The starting design is a 126-residue nanobody (VHH) modelled against a bacterial YlbF family regulator, possibly just one domain of that protein. All structures and changes in binding described here are computational predictions, and none has been checked by measurement. Residues are numbered sequentially along each chain, not by an antibody scheme.

Target: MKLLKLKTKDPEQASTLLQEAISNELKLIQTGIDQLQAEIRTFEQKYRQSSKEFFRKYQQGKAGDQSDFIDWAGLYQLLLDLRQESLQLKEIEICN

Starting nanobody: QVQLVESGGGLVQAGGSLRLSCAVSGRTSRLEALGWFRQAPGKEREFVATITRIRGFPLYADSVKGRFTISRDTAKNMVFLQMNSLKIEDTALYYCAVIDLLRLGRGIVRDGATYWGQGTQVTVSS

Predicted starting complex, target first:
């Protein structure tokens, strides 16, 4: 864990504002995760396959080249990106 | 507000190469993916490529796989499309695009962008 140095006139107030900003961003990210999961579920039901298994085949070139598969892969990649962003934000510890 | 400015288009012979650039400015804190779309005369706008913000994972339309490469320069806030082995059917107006997570729906490859640039023309001649 490395420290990030910030300059401010009021460290206690700045800490509160940053924690609120991170909390609000995490809520927005979670809303996006939930929406992506719902969209992805429709593909999983249509094709009777988990997204993890589909994407493993997609990366290997074994899934095929239908437009549904590009959409599914794109949504799954956005989901993974949001999950990583959420983890990165949750790892921030604000120390006063 | 996000602003997208494309450059690098032009006239090129079939088999040739071009590199498109897109400068992204403005508020970018929720830009989940950057990409390229294109529209040929008399056709619907179609997906070309996207690259995700955090992991930088690229996706491509079938028609360009193996010929086009999307990349980004995070420090310069730019996205690029390297187009090799160009074909006459690649002739189109190419748009840089931003895909906003909060406006996602089905059809991300068809119409899933929140902000568009004005486009840069690519013309491939025989």
């Amino acid at each position: 864990m490395k420290l990030l140095k910030l300059k401010t006139k009021d460290p206690e107030q700045a800490s509160t504002l940053l924690q609120e900003a991170i909390s609000n961003e995490l809520k927005l990210i979670q809303t996006g995760i939930d929406q992506l999961q719902a969209e992805i579920r429709t593909f999983e039901q249509k094709y009777r396959q988990s997204s993890k298994e589909f994407f493993r085949k997609y990366q290997q070139g074994k899934a095929g080249d239908q437009s549904d598969f590009i959409d599914w892969a794109g949504l799954y990649q956005l989901l993974l990106d949001l999950r990583q962003e959420s983890l990165q934000l949750k790892e921030i510890e604000i120390c006063n | 507000q996000v602003q997208l400015v494309e450059s690098g288009g032009g006239l090129v012979q079939a088999g040739g190469s071009l590199r498109l650039s897109c400068a992204v400015s403005g508020r970018t804190s929720r830009l989940e993916a950057l990409g390229w779309f294109r529209q040929a005369p008399g056709k619907e706008r179609e997906f070309v490529a996207t690259i995700t913000r955090i992991r930088g994972f690229p996706l491509y339309a079938d028609s360009v796989k193996g010929r086009f490469t999307i990349s980004r320069d995070t420090a310069k806030n730019m996205v690029f499309l390297q187009m090799n082995s160009l074909k006459i059917e690649d002739t189109a107006l190419y748009y840089c695009a931003v895909i906003d997570l909060l406006r996602l729906g089905r059809g991300i490859v068809r119409d899933g962008a929140t902000y568009w640039g004005q486009g840069t023309q690519v013309t491939v001649s025989s």

The nanobody sits on a helical surface with both acidic and nonpolar patches. Its CDR2 residues T52 to R55 gather around the target's D81, while in CDR1, R30 forms a salt bridge with the target's E25. From CDR3, L101 and L104 rest on the target's L36, and V109 joins framework residue F47 against the target's I70.

## Variant 1: E32->F and G105->N

The binder's E32 lies near the like-charged target residue E85, and G105 grazes the target's E39. Mutating both is predicted to be deleterious. Neither new side chain finds a steady partner, and although the binder's R110 gains a salt bridge to the target's D71, L59 loses the target's A73. Removing the charge clash is apparently not enough in this combination.

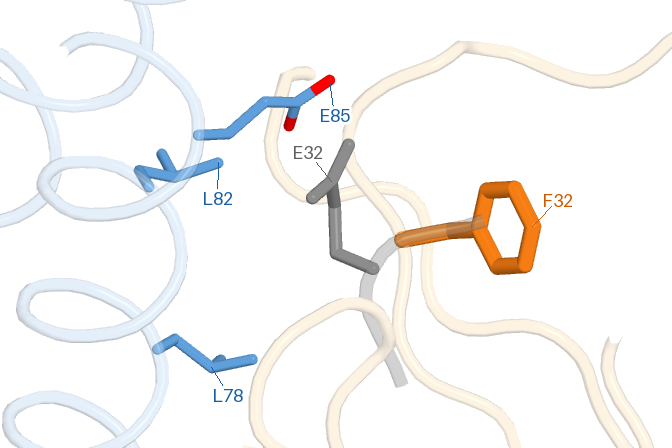
E32->F beside target L78, L82 and E85, with the old side chain gray, the new one orange and the target's residues blue. These views use one predicted model apiece and draw its polar contacts as dashes; the text goes by what most predictions agree on, which may be fewer bonds.

## Variant 2: R30->Y and A33->L

In CDR1, R30 pairs with the target's E25 and leans on L28, while A33 only brushes L78. The prediction for this pair is deleterious. Y30 lies against E25 but cannot form a salt bridge, and L33 makes no lasting contact. Giving up a charge pair for unused bulk is the likely cost.

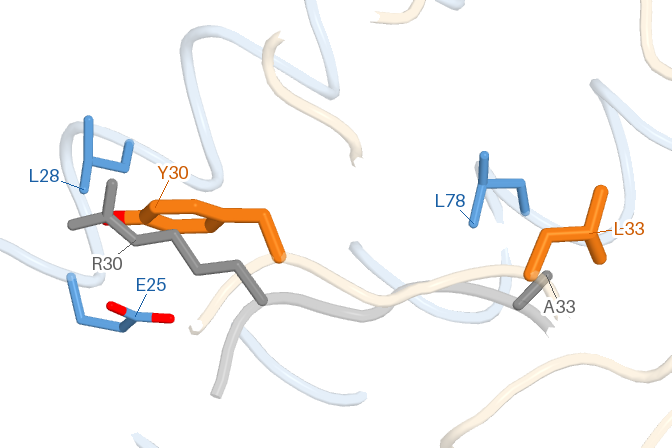
R30->Y and A33->L with target E25, L28 and L78.

## Variant 3: R55->K and I108->H

The binder's R55 has a salt bridge to the target's D81, hydrogen bonds to Q77 and lies along L80 and Q84. I108 is at the fringe of the target's D71 and L78. These mutations are predicted to be deleterious. No reliable pose emerges, so contacts cannot explain the result, though keeping a positive charge at 55 does not preserve the outcome.

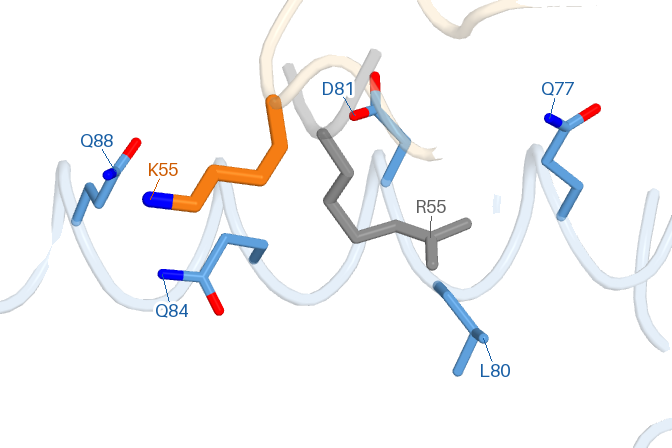
R55->K with target Q77, L80, D81 and Q84.

## Variant 4: T52->R and I54->K

T52 hydrogen bonds to the target's D81 and sits against Q77. I54 binds D81 through its backbone and covers Q84 and E85. A strongly deleterious effect is predicted, and the binder cannot be placed with confidence. Positive charges look attractive near an acidic patch, but these long side chains may not fit the space.

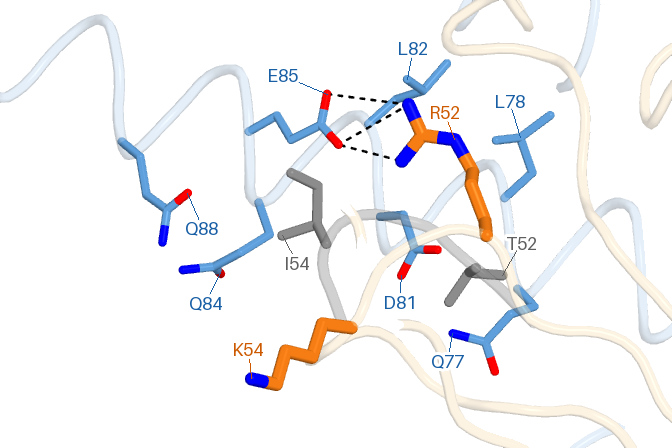
T52->R and I54->K with target Q77, D81, Q84 and E85.

## Variant 5: L59->Y and L101->G

L59 contacts the target's Y58 and A73, and L101 contacts its L36 and L82. Replacing the two leucines is predicted to be strongly deleterious. The pose is too uncertain to read. Glycine removes a nonpolar side chain and tyrosine adds bulk, and either could be responsible.

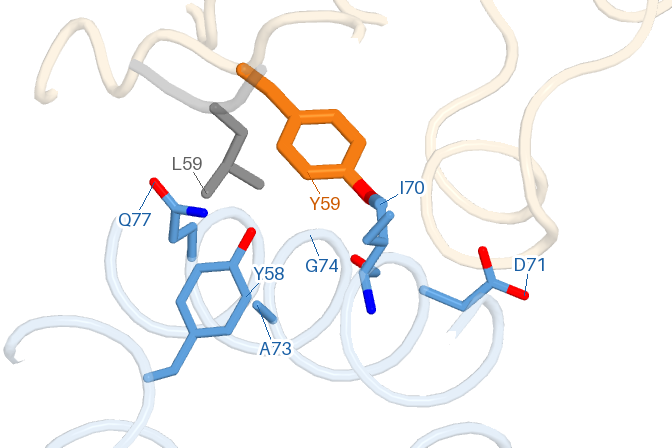
L59->Y with target Y58, I70, A73 and Q77.

## Variant 6: I54->K and L101->V

Here the changes are to I54, which lies over the target's D81, Q84 and E85, and L101, which lies on L36 and L82. Together they are predicted to be deleterious. K54 keeps the backbone bond to D81 and reaches the target's Q88, but leaves Q84 and E85 without forming a salt bridge. V101 keeps its partners and adds the target's L78, so lost packing at 54 is the likelier cause.

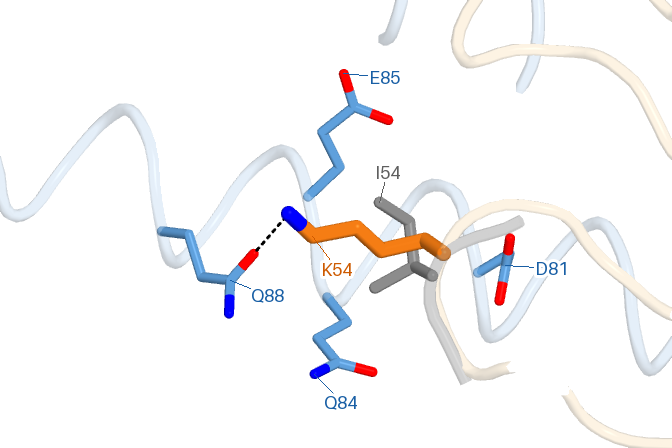
I54->K with target D81, Q84, E85 and Q88.

## Variant 7: E32->I and R55->N

The binder's E32 faces the negative charge of the target's E85, and R55 spans Q77, L80, D81 and Q84. This pair is predicted to be strongly beneficial, and it becomes the baseline.

I32 settles onto the target's L78 and L82, replacing repulsion with nonpolar packing that phenylalanine did not achieve. N55 gives up the salt bridge but hydrogen bonds to D81 through both side chain and backbone. Nearby, the binder's F57 reaches L80, the P58 backbone bonds to Q77, and L59 moves from A73 to I70, while L101 leaves L36. The shorter residue at 55 may let CDR2 seat better, though the credit cannot be divided between the mutations.

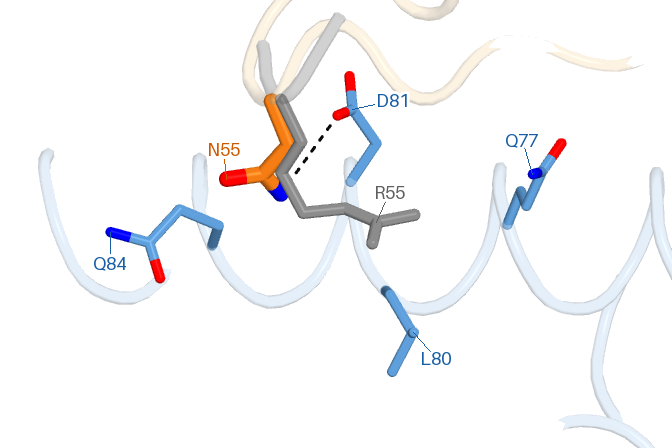
R55->N with target Q77, L80, D81 and Q84.

## Variant 8: P58->L and L59->I

In the new baseline, the P58 backbone bonds to the target's Q77, and L59 rests on I70. Changing both is predicted to be strongly deleterious. L58 retains the bond, but I59 trades I70 for the target's Y58, A73, G74 and Q77, and the binder's T52 slips off Q77. Losing proline's rigidity or moving the branch point at 59 may disturb CDR2 despite the new contacts.

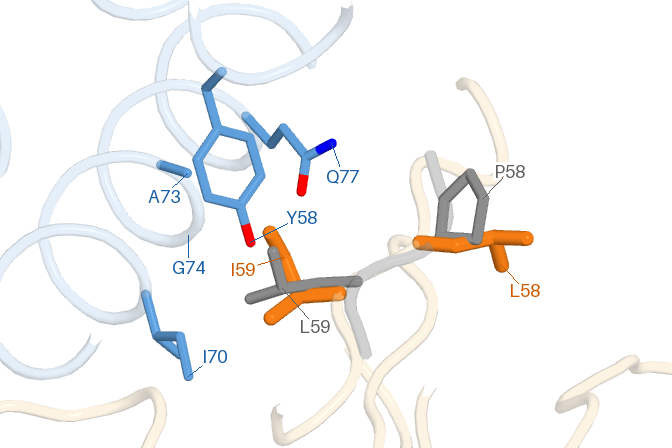
P58->L and L59->I with target Y58, I70, A73, G74 and Q77.

## Variant 9: T52->Y and I54->S

Both T52 and I54 hydrogen bond to the target's D81 and pack around it. The predicted effect is strongly deleterious. Y52 bonds to the target's E85 instead, S54 has no stable contact, and the pose shifts. The binder's R53 and N55 lose their backbone bonds to D81, and I32 leaves L78. The large ring probably pushes the loop out of register, with serine too small to steady it.

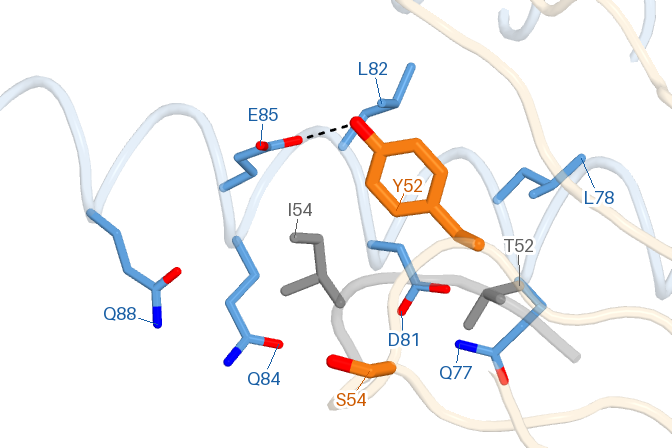
T52->Y and I54->S with target Q77, D81, L82 and E85.

## Variant 10: L59->T and L102->F

L59 sits on the target's I70, and L102 on its L28. This variant is predicted to be strongly deleterious. F102 still meets L28, whereas T59 exchanges I70 for a hydrogen bond to Q77. That suggests a polar bond is a poor substitute for leucine's packing, although phenylalanine may contribute.

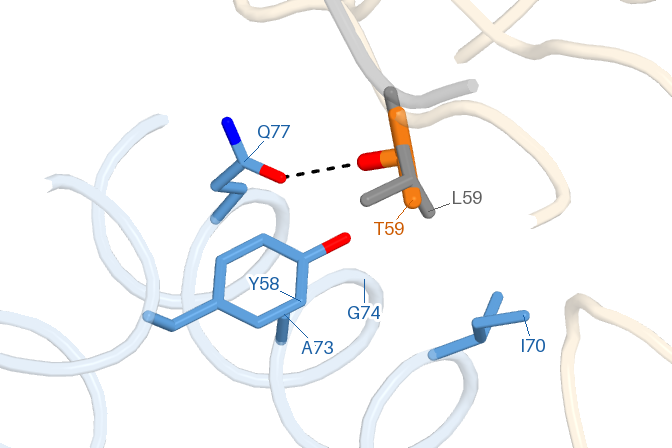
L59->T with target Y58, I70 and Q77.

## Variant 11: R53->P and P58->M

R53 makes a backbone bond to the target's D81 and a salt bridge to E85, while the P58 backbone bonds to Q77. The mutations are predicted to be strongly deleterious. M58 keeps its bond, but P53 hardly reaches the target and the pose moves, costing the binder's I32 and L59 their contacts with L78 and I70. Proline has neither a backbone NH nor a charge, which plausibly explains the loss.

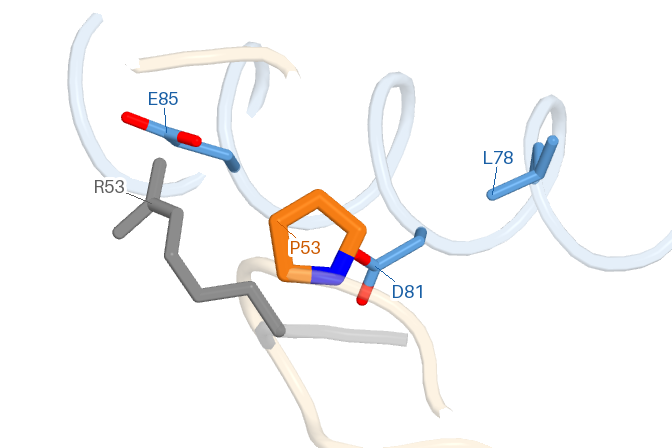
R53->P with target L78, D81 and E85.

## Variant 12: R30->G and T52->L

R30 supplies the salt bridge to the target's E25, and T52 a hydrogen bond to D81. Their replacement is predicted to be strongly deleterious, with no trustworthy pose. Neither new side chain can make those polar interactions, so both are suspects.

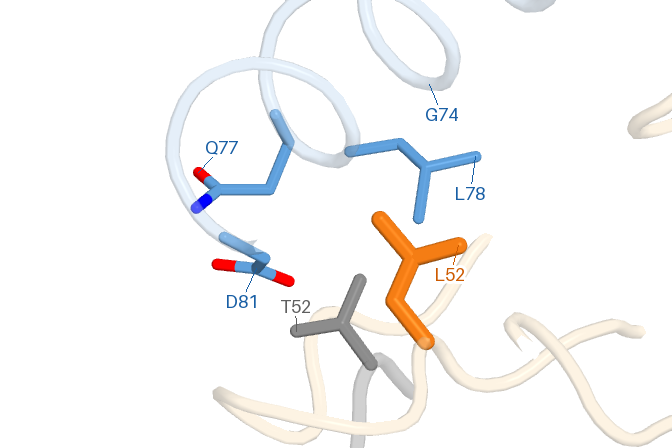
T52->L with target G74, Q77, L78 and D81.

## Variant 13: L102->R and I108->P

In CDR3, L102 touches the target's L28 and I108 touches L78. This combination is predicted to be beneficial and joins the baseline. R102 stays on L28, presumably using its aliphatic stem, with no salt bridge seen. P108 keeps L78 and adds the target's G74. Proline may stiffen the loop and fit where glycine leaves the helix surface open, but its effect is not isolated.

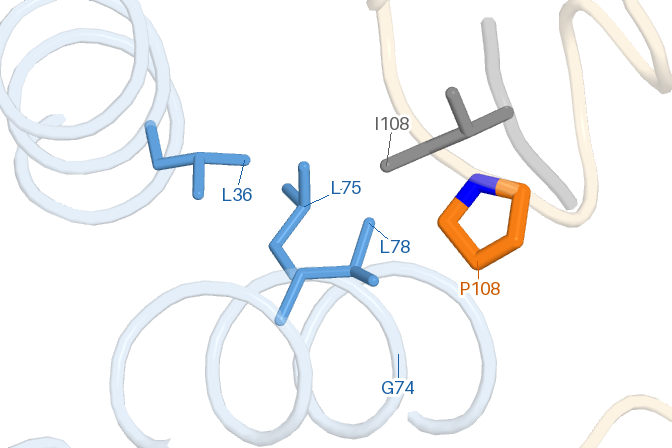
I108->P with target L36, G74, L75 and L78.

## Variant 14: I54->S and L104->Q

I54 covers the target's D81, Q84 and E85, and L104 lies against its G32 and L36. Making both polar is predicted to be strongly deleterious. S54 gains a hydrogen bond to E85 but loses Q84, and Q104 retains only L36. The binder also loses the R30 salt bridge, the R53 backbone bond to D81 and L59's contact with I70. Reduced nonpolar packing seems to loosen the wider interface.

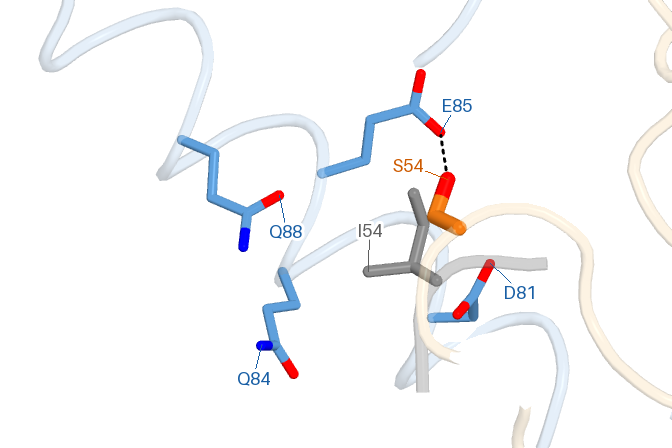
I54->S with target D81, Q84, E85 and Q88.

## Variant 15: L59->F and R110->Q

L59 now nestles among the target's Y58, I70 and Q77, while R110 only skims D71. The outcome is predicted to be strongly deleterious. The binder adopts a different pose, with F59 on the target's T31 and Q110 lacking a steady partner. The ring may not fit leucine's site, though the lost charge could also matter.

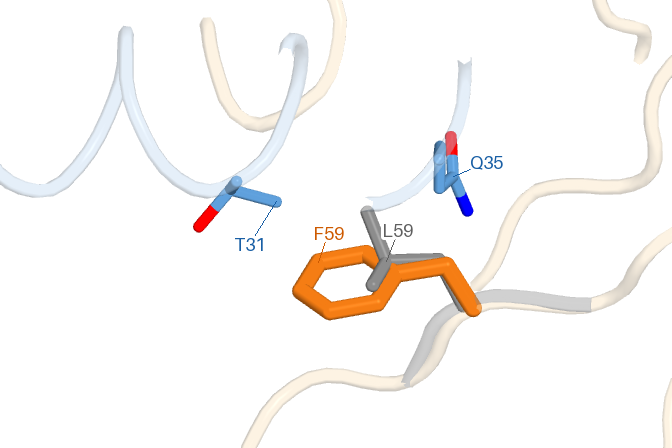
L59->F near target T31 and Q35, with the old binder laid onto the new pose.

## Variant 16: L31->I and V109->I

The binder's L31 has no steady contact, and V109 rests on the target's I70. These mutations are predicted to be neutral, so the baseline stands. I31 remains unengaged and I109 moves to the target's L78. The binder's P108 and R110 pick up D71 while R102 loses L28, and these changes may roughly cancel.

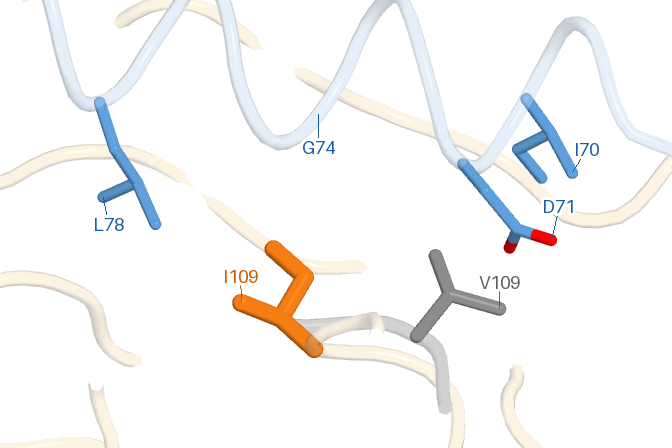
V109->I with target I70, D71, G74 and L78.

## The final design

The best design is variant 13, carrying E32->I, R55->N, L102->R and I108->P. Its interface is modelled with confidence, and it is predicted to bind far better than the start.

Final nanobody: QVQLVESGGGLVQAGGSLRLSCAVSGRTSRLIALGWFRQAPGKEREFVATITRINGFPLYADSVKGRFTISRDTAKNMVFLQMNSLKIEDTALYYCAVIDLRRLGRGPVRDGATYWGQGTQVTVSS

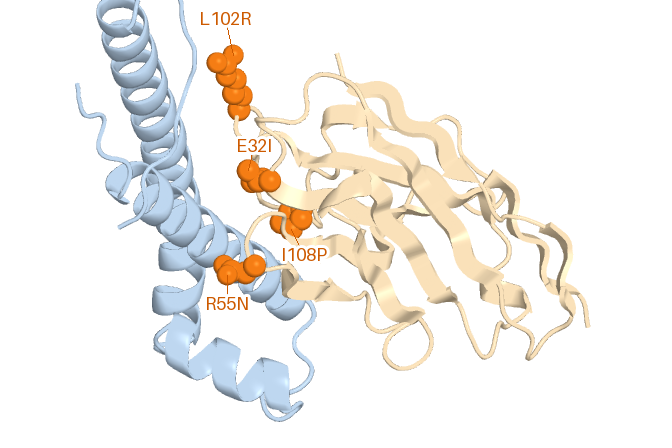
The final complex, with the target pale blue, the binder pale orange and side chains that differ from the start as orange spheres.

## What this target wants

Because mutations came in pairs, preferences at single positions are inferences. The predictions favor a CDR2 fitted closely around the target's D81, with a small hydrogen bond donor at binder position 52, arginine at 53 to reach E85, isoleucine at 54 and a short polar asparagine at 55. They also favor proline at 58, leucine at 59 against the target's I70, and arginine at 30 opposite its E25.

The target's nonpolar surface around L36, G74, L78 and L82 appears best served by isoleucine at binder position 32, leucine at 101 and 104, and proline at 108. Arginine is accommodated at 102, and either valine or isoleucine at 109.

The predictions argue against an acidic residue at 32, larger side chains at 52, proline at 53, and lysine or serine at 54. Every variant replacing L59 also fares much worse. A new charge or hydrogen bond is not expected to help when it displaces packing that already fits.